Tuning a minibinder against a Bacteroidales HAD family phosphatase

How does a small helical protein cover a surface where oily and polar groups lie side by side? This site on a HAD family phosphatase from Bacteroidales mixes prolines, isoleucines and aromatic rings with asparagines, glutamines and charged residues. Shielding a nonpolar group from water is usually favorable, while burying a polar one carries a cost unless it finds a partner.

The target sequence is: MNTFKVALFDLDGTLMDTEGQYTVFWGKMAAKYRPDVPNLEQIIKGTTLTQIFERYFPDKNWQEEITLALDEWEKQMDYVFIPGALDFIHDIKSHGVRCAIVTSSNIKKMEVVADKVPEFRTLFDRILTSEDFAASKPNPDCYLKGASVFDCKKEECVVFEDAFTGLQAGMSAGIYTIGLATNNSRAQIQDKCNHVLDNFEGLTYDRVTALINE

The starting binder is: NEAERARIREFIRMLQEEYQLLQGDLNRLKAEYEANLGDSAMAQHLKEEIFVTELFMSILANVIAELEAQLAQ

Folding the sequences together gives this model.
Amino acid sequence: MNTFKVALFDLDGTLMDTEGQYTVFWGKMAAKYRPDVPNLEQIIKGTTLTQIFERYFPDKNWQEEITLALDEWEKQMDYVFIPGALDFIHDIKSHGVRCAIVTSSNIKKMEVVADKVPEFRTLFDRILTSEDFAASKPNPDCYLKGASVFDCKKEECVVFEDAFTGLQAGMSAGIYTIGLATNNSRAQIQDKCNHVLDNFEGLTYDRVTALINE
Amino acid sequence: NEAERARIREFIRMLQEEYQLLQGDLNRLKAEYEANLGDSAMAQHLKEEIFVTELFMSILANVIAELEAQLAQ
Repeated sequence: MNTFKVALFDLDGTLMDTEGQYTVFWGKMAAKYRPDVPNLEQIIKGTTLTQIFERYFPDKNWQEEITLALDEWEKQMDYVFIPGALDFIHDIKSHGVRCAIVTSSNIKKMEVVADKVPEFRTLFDRILTSEDFAASKPNPDCYLKGASVFDCKKEECVVFEDAFTGLQAGMSAGIYTIGLATNNSRAQIQDKCNHVLDNFEGLTYDRVTALINE
Repeated sequence: NEAERARIREFIRMLQEEYQLLQGDLNRLKAEYEANLGDSAMAQHLKEEIFVTELFMSILANVIAELEAQLAQ
């Protein structure tokens, strides 16, 4: 019977209910810089900041302005756990599972999150941010690095993700990847990961162990 | 009203133009990928760019379909 020793979590849309607030932010940026692309805030959902900038905001001055505005927005955002996430983390830690965040966000944002949600500083054994990775999702580098910082094999890890690029990163890493239908529908992601959940409610170490042995 | 419907039709046209640009980019990236199969790092980079381009096209197609559904109401 296979077990897992490491849980690798994406942050936004996976652990934290933040995507609606980012949609509002990107709606404002779209109106200001790209009124020529209607519904841009919907088009970019599930992609990384680097991908958004390269495709739709290539002007470096825009990128600087947007980065400053985004930094300020993130200070004002609410950081609420996706239902069941906190209970699930406590449960797997009680079974000896090491927990890491693997996020496309930078260190600056993670400091803001930790300041606003004090238990955040003690829940995770590692927090890996954009500065730690050689390439952005969908490249598997981030999740492979997540396994390596615990000296664990990819077969001993589980990835939790909600975004298309993140799901692809986990699958490409060869790590059992559980998708969260928080931002994208179950129908949209069910063929892009090993298993789909609506959220973390009722999820346990034993349930995840059962899933990886099906 | 008809002013709102005209605005939605214009948005659809603008998004269809963006879709065509993405298609052109995708075609170029696929050709580059085929030309660089012997360079594993470059081939992997191009695969990732293709994935992201296809993702934008898929999301954009869904947005266009939603706007078309609004016109049908």

Every structure and binding effect described here is predicted by computer, not measured. Each variant is made from, and compared with, the best design so far, called the reference. Residues belong to the binder unless identified as the target's.

1. Val63, on helix 2, rests against the target's loop residue Asn39. Does Val63→Asp send predicted binding up, send it down, or leave it flat? Down. The variant has no reliable modelled placement, so its contacts are unknown, though a charge may be costly where a nonpolar group met the loop. The starting design remains the reference.

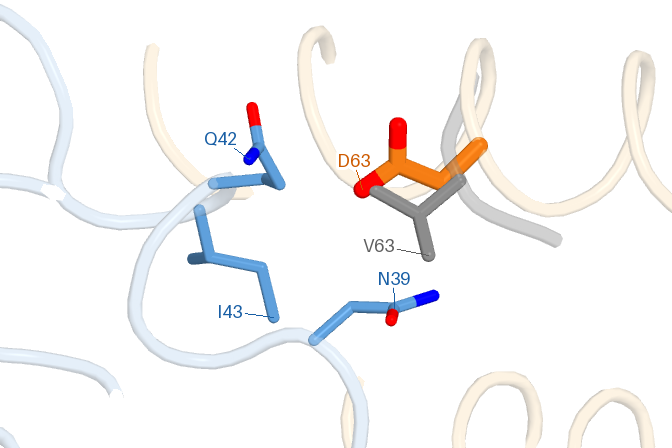
Val63→Asp near target Asn39, Gln42 and Ile43, with the old side chain in gray, the new one in orange and target residues in blue. Throughout, dashed lines are the polar contacts of just the one model drawn; the discussion ignores those that don't recur across predictions.

2. Glu48, on helix 2, lies against target Pro138 and Asn139 and hydrogen-bonds to the latter. Would you expect Glu48→Asp to improve, impair or maintain binding? It likely improves it. Aspartate keeps those contacts, and Val52 now reaches target Pro138. The shorter side chain may let the helix sit more comfortably against this loop. Asp48 is carried forward.

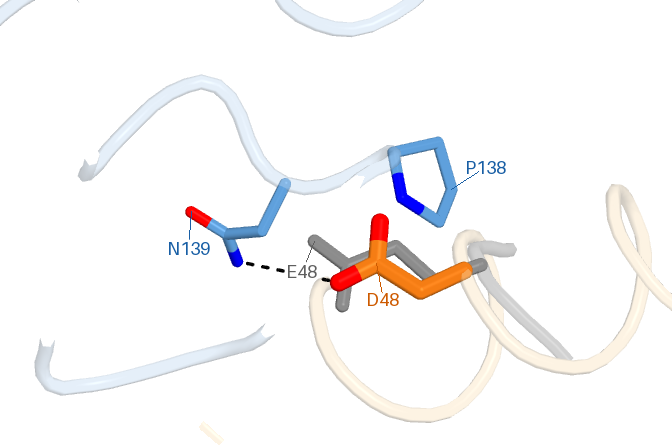
Glu48→Asp beside target Pro138 and Asn139.

3. Leu15, on helix 1, touches target Pro38, while Asn62, on helix 2, has no lasting target contact. Does Leu15→Tyr + Asn62→Leu make a better binder than the reference? No, they are predicted to be on par. Tyr15 meets target Pro38 and Ile43 and hydrogen-bonds to the backbone of target Pro38 and Asn39, and Leu62 grazes target Gln188. Meanwhile Glu18 loses its hydrogen bond to target Tyr56, so gains and losses may cancel. Neither replacement is kept.

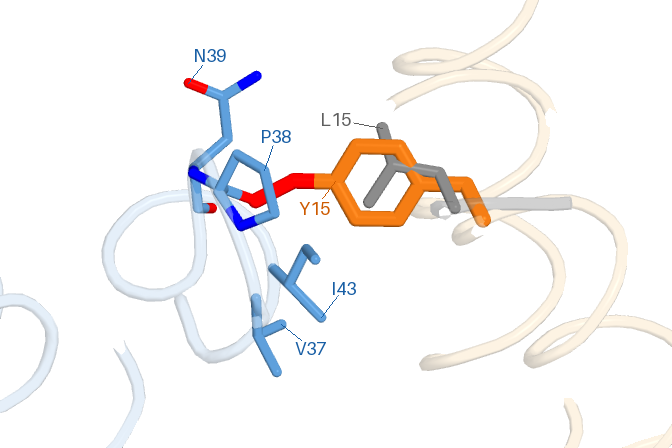
Leu15→Tyr with target Val37, Pro38, Asn39 and Ile43.

4. Leu22, on helix 1, leans on target Arg55, and Val63 on target Asn39. With Leu22→Glu + Val63→Asn, is predicted binding up, down or flat? Down, and the reference stands. No dependable bound arrangement emerges. Both replacements make a nonpolar contact residue polar, which may be the trouble, but their effects cannot be separated.

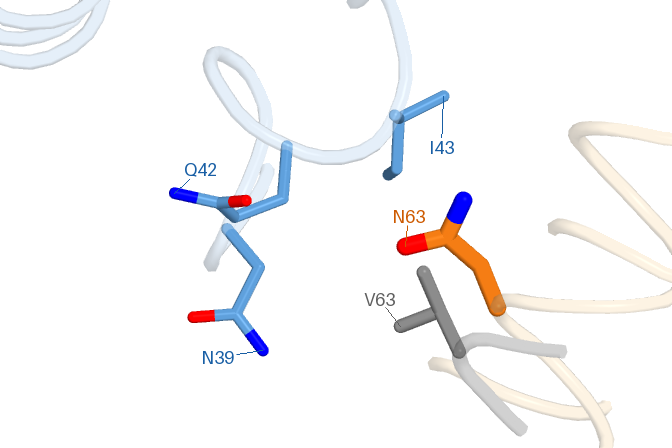
Val63→Asn near target Asn39, Gln42 and Ile43.

5. Val52, on helix 2, contacts target Gln51 and Pro138. Does Val52→Tyr improve, impair or maintain binding? It likely impairs it severely. The modelled complex is too uncertain to show new contacts, but a large aromatic ring plausibly overfills a space that suits valine. Val52 stays.

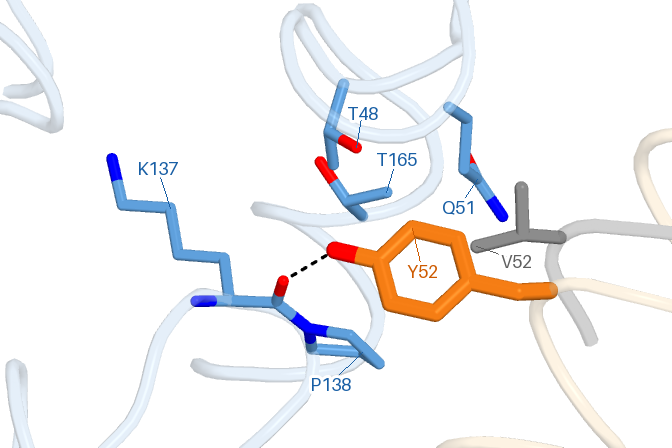
Val52→Tyr among target Thr48, Gln51, Lys137, Pro138 and Thr165.

6. On helix 2, Leu60 sits against target Ile43, and Leu67 only brushes target Asn39. Is the Leu60→Val + Leu67→Lys variant a better binder than the reference? Yes, it is predicted to be far better. Val60 keeps the contact with target Ile43, and Lys67 hydrogen-bonds to target Asn39. A neater nonpolar fit, a polar partner for the amide, or both could be responsible. The two replacements enter the reference together.

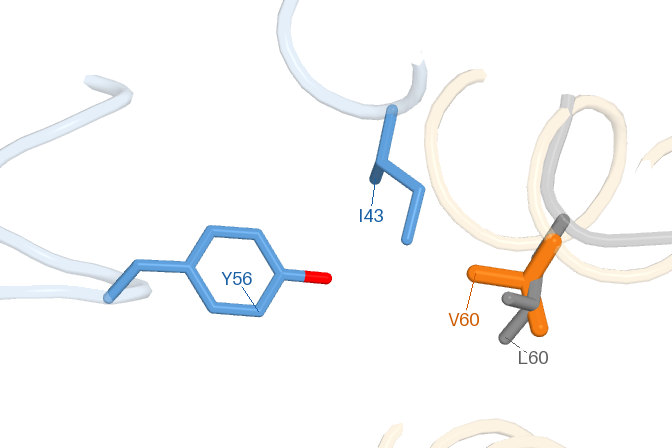
Leu60→Val beside target Ile43 and Tyr56.

7. In this reference, Glu18 on helix 1 forms a salt bridge with target Arg55 and both touches and hydrogen-bonds to target Tyr56. Lys67 bonds to target Asn39. Is predicted binding up, down or flat after Glu18→Trp + Lys67→Leu? Sharply down. The binder cannot be placed with confidence. Neither new side chain can reproduce its predecessor's polar interactions, a likely cause, although the share of each is unknown. Both are discarded.

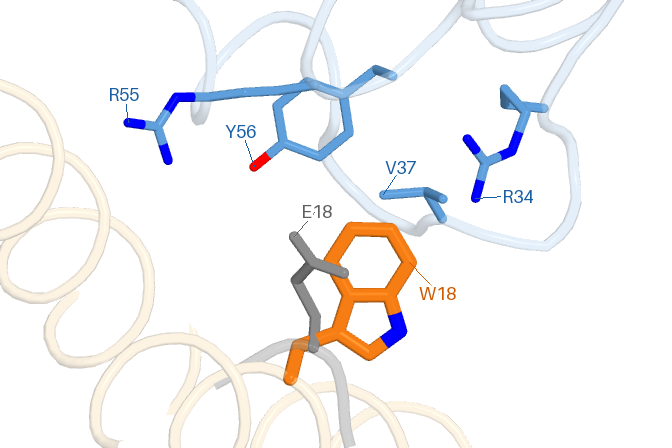
Glu18→Trp with target Arg34, Val37, Arg55 and Tyr56.

8. Phe56, on helix 2, nestles among target Ile43, Ile44, Thr47, Arg55 and Tyr56. Should Phe56→Arg improve, impair or maintain binding? It likely impairs it greatly. Arg56 retains packing only with target Thr47 and brings its positive charge close to target Arg55. Met14 and Leu15 also lose target Pro38, and Glu18 no longer lies against target Tyr56. Repulsion and lost nonpolar packing probably unsettle both helices, and Phe56 stays.

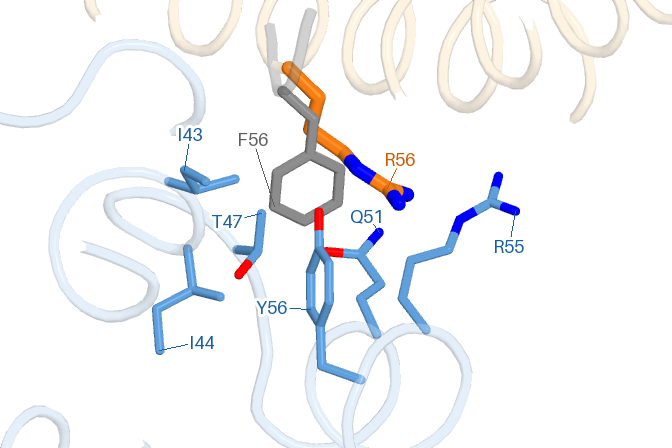
Phe56→Arg among target Ile43, Ile44, Thr47, Arg55 and Tyr56.

9. Glu66, on helix 2, makes no persistent contact with the target. Does Glu66→Arg give a better binder than the reference? No, it is predicted to be a much poorer one, with no trustworthy bound structure. The contacts do not explain this result. Glu66 is retained.

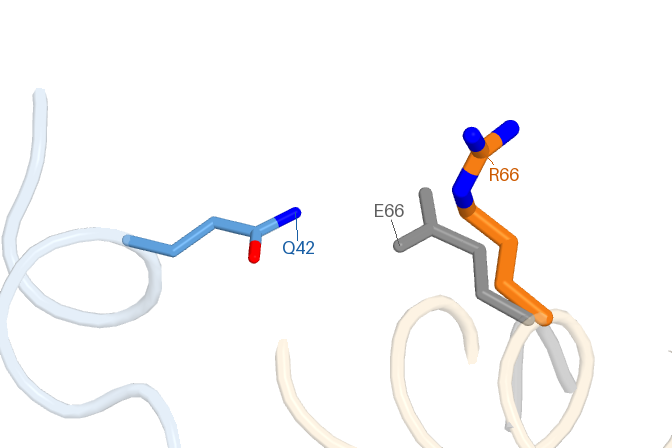
Glu66→Arg near target Gln42, with the variant laid onto the earlier design's pose.

10. Glu18 pairs with target Arg55 and hydrogen-bonds to target Tyr56 while resting against it. With Glu18→Leu alone, is predicted binding up, down or flat? Far down. Leucine still touches target Tyr56 but makes neither the salt bridge nor the hydrogen bond. This suggests that the carboxylate matters beyond the space it fills, and the reference keeps it.

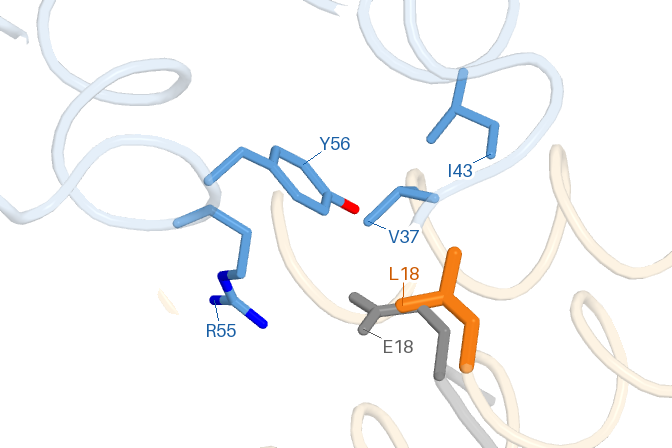
Glu18→Leu with target Val37, Ile43, Arg55 and Tyr56.

11. Phe51, on helix 2, spans target Pro138, Phe164, Thr165 and Gln168. Will Phe51→Ile improve, impair or maintain binding? It likely impairs it. Ile51 reaches only target Pro138 and Gln168, although Ile59 picks up a contact with target Phe164. The smaller, branched side chain apparently cannot cover this patch as a flat ring does. Phe51 stays.

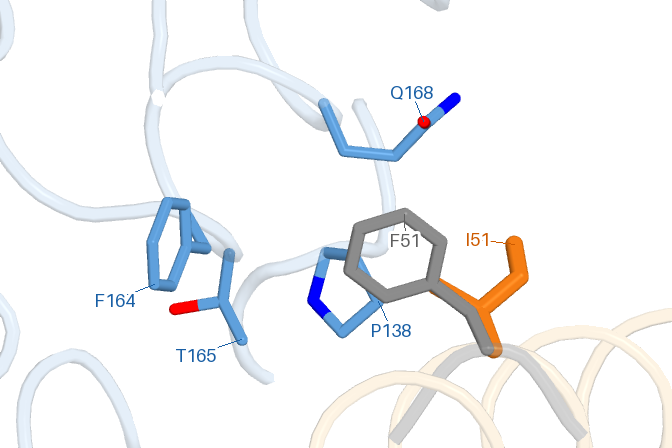
Phe51→Ile against target Pro138, Phe164, Thr165 and Gln168.

12. Phe11, on helix 1, lies against target Pro38. Is the Phe11→Ser variant a better binder than the reference? Yes, it is predicted to be better, and it becomes the reference. Serine still touches the proline, so a ring seems unnecessary. A hydroxyl may suit this spot, but the contacts alone do not account for the gain.

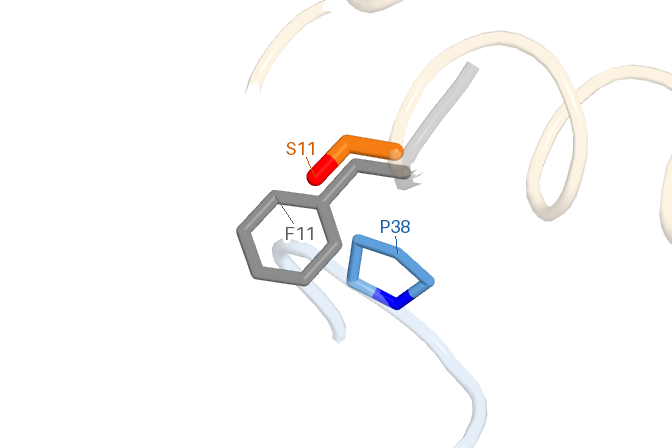
Phe11→Ser beside target Pro38.

13. Ile59, on helix 2, meets target Ile43. Does Ile59→Gln move predicted binding up, move it down, or leave it flat? Up. Glutamine keeps that contact and shows no new hydrogen bond to the target. Perhaps its methylene groups supply the packing while its amide stays in water. Gln59 joins the reference.

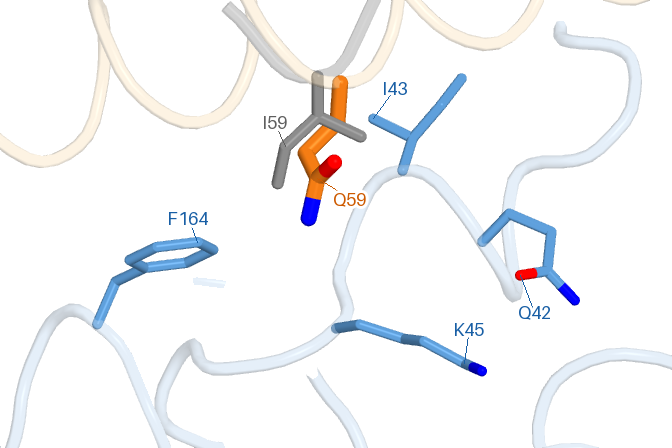
Ile59→Gln with target Gln42, Ile43, Lys45 and Phe164.

14. Phe56 occupies the pocket lined by target Ile43, Ile44, Thr47, Arg55 and Tyr56. Would Phe56→Tyr improve, impair or maintain binding? It likely maintains it. The ring preserves those contacts, and the hydroxyl adds a hydrogen bond to the backbone of target Gln51. That bond may only repay the cost of taking the hydroxyl out of water. The reference keeps phenylalanine.

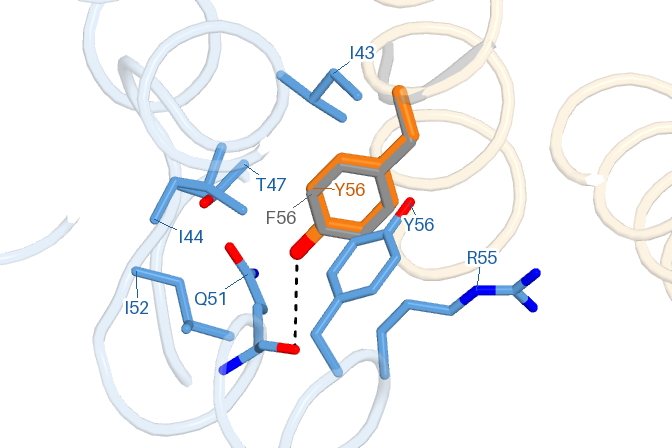
Phe56→Tyr among target Ile43, Ile44, Thr47, Gln51, Arg55 and Tyr56.

15. Ser11 touches target Pro38, and Lys67 hydrogen-bonds to target Asn39. Does Ser11→Tyr + Lys67→Asn make a better binder than the reference? No, the prediction puts them level. Each new residue preserves the old interaction, and Val63 gains a contact with target Ile43. Both positions may accept polar groups on side chains of different sizes, though opposing effects could be hidden. Neither replacement is adopted.

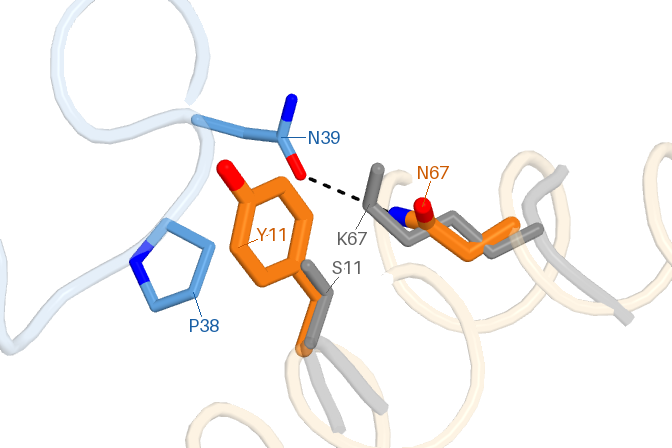
Ser11→Tyr + Lys67→Asn beside target Pro38 and Asn39.

16. Asp48 sits against target Pro138 and Asn139, with a hydrogen bond to the asparagine. After Asp48→Ala, is predicted binding up, down or flat? Flat. Alanine keeps only the proline contact, so the hydrogen bond appears dispensable. This fits the idea that aspartate's advantage over glutamate comes from being shorter. Asp48 remains.

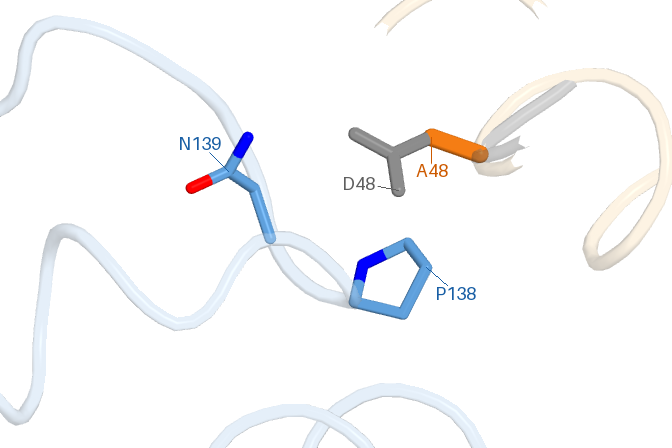
Asp48→Ala beside target Pro138 and Asn139.

17. Gln44, on helix 2, just skims target Asn139. Do you expect Gln44→Ala to improve, impair or maintain binding? It likely maintains it. Alanine has no lasting target contact, suggesting that the glancing touch contributes little. The reference is unchanged.

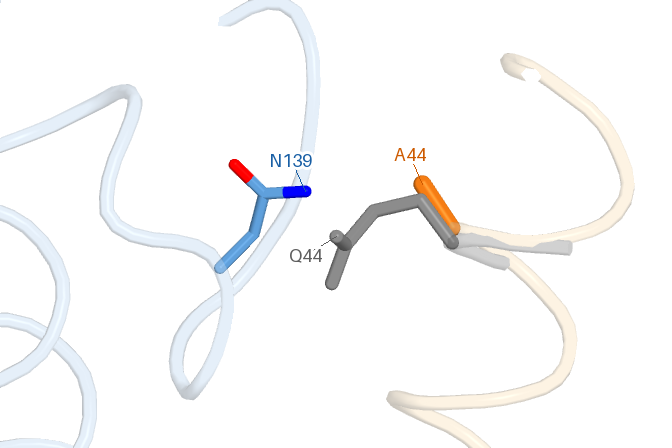
Gln44→Ala near target Asn139.

18. Asp25, on helix 1, forms a salt bridge with target Arg55. Is the Asp25→Trp variant a better binder than the reference? No, they are predicted to be about equal. Tryptophan loses the bridge and finds no stable partner on the target. The loss may be cheap because Glu18 also pairs with that arginine. Asp25 stays.

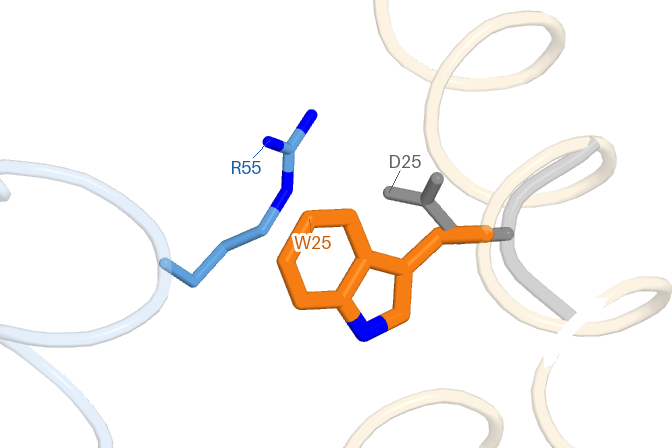
Asp25→Trp near target Arg55.

The best design overall is variant 13, which carries Phe11→Ser + Glu48→Asp + Ile59→Gln + Leu60→Val + Leu67→Lys. It is predicted to bind far better than the start, and its interface is modelled with confidence.

Its sequence is: NEAERARIRESIRMLQEEYQLLQGDLNRLKAEYEANLGDSAMAQHLKDEIFVTELFMSQVANVIAEKEAQLAQ

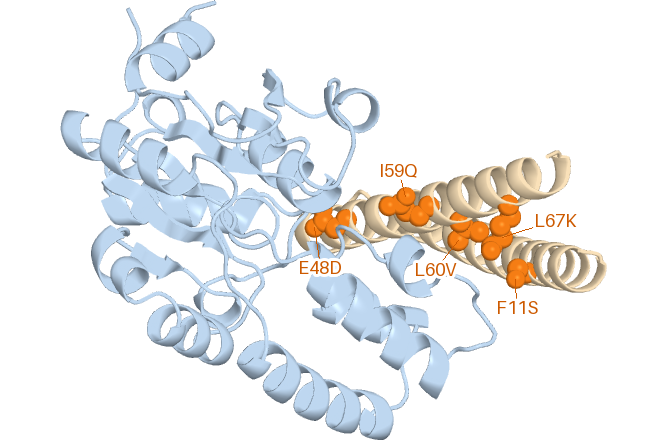
The whole final complex, with the target in pale blue, the binder in pale orange and the side chains that differ from the start as orange spheres.

What, then, does this target want from a binder? The predictions favor an aromatic core on helix 2. Position 56 takes phenylalanine or tyrosine in the pocket around target Ile43 and Tyr56, and position 51 does better with phenylalanine than isoleucine across target Pro138 and Phe164. On helix 1, they favor glutamate at 18, facing target Arg55 and Tyr56, whereas the salt bridge from position 25 appears optional.

Around that core, the predictions favor compact valines at 52 and 63, a short side chain at 48, serine over phenylalanine at 11, and glutamine over isoleucine at 59. Valine at 60 and a hydrogen-bonding residue at 67, facing target Asn39, are supported only as a pair.

They argue against arginine in the aromatic pocket, a bulky ring at 52, a nonpolar residue at 18 and aspartate at 63. They also disfavor turning Glu66 into arginine, even though that glutamate has no lasting contact with the target.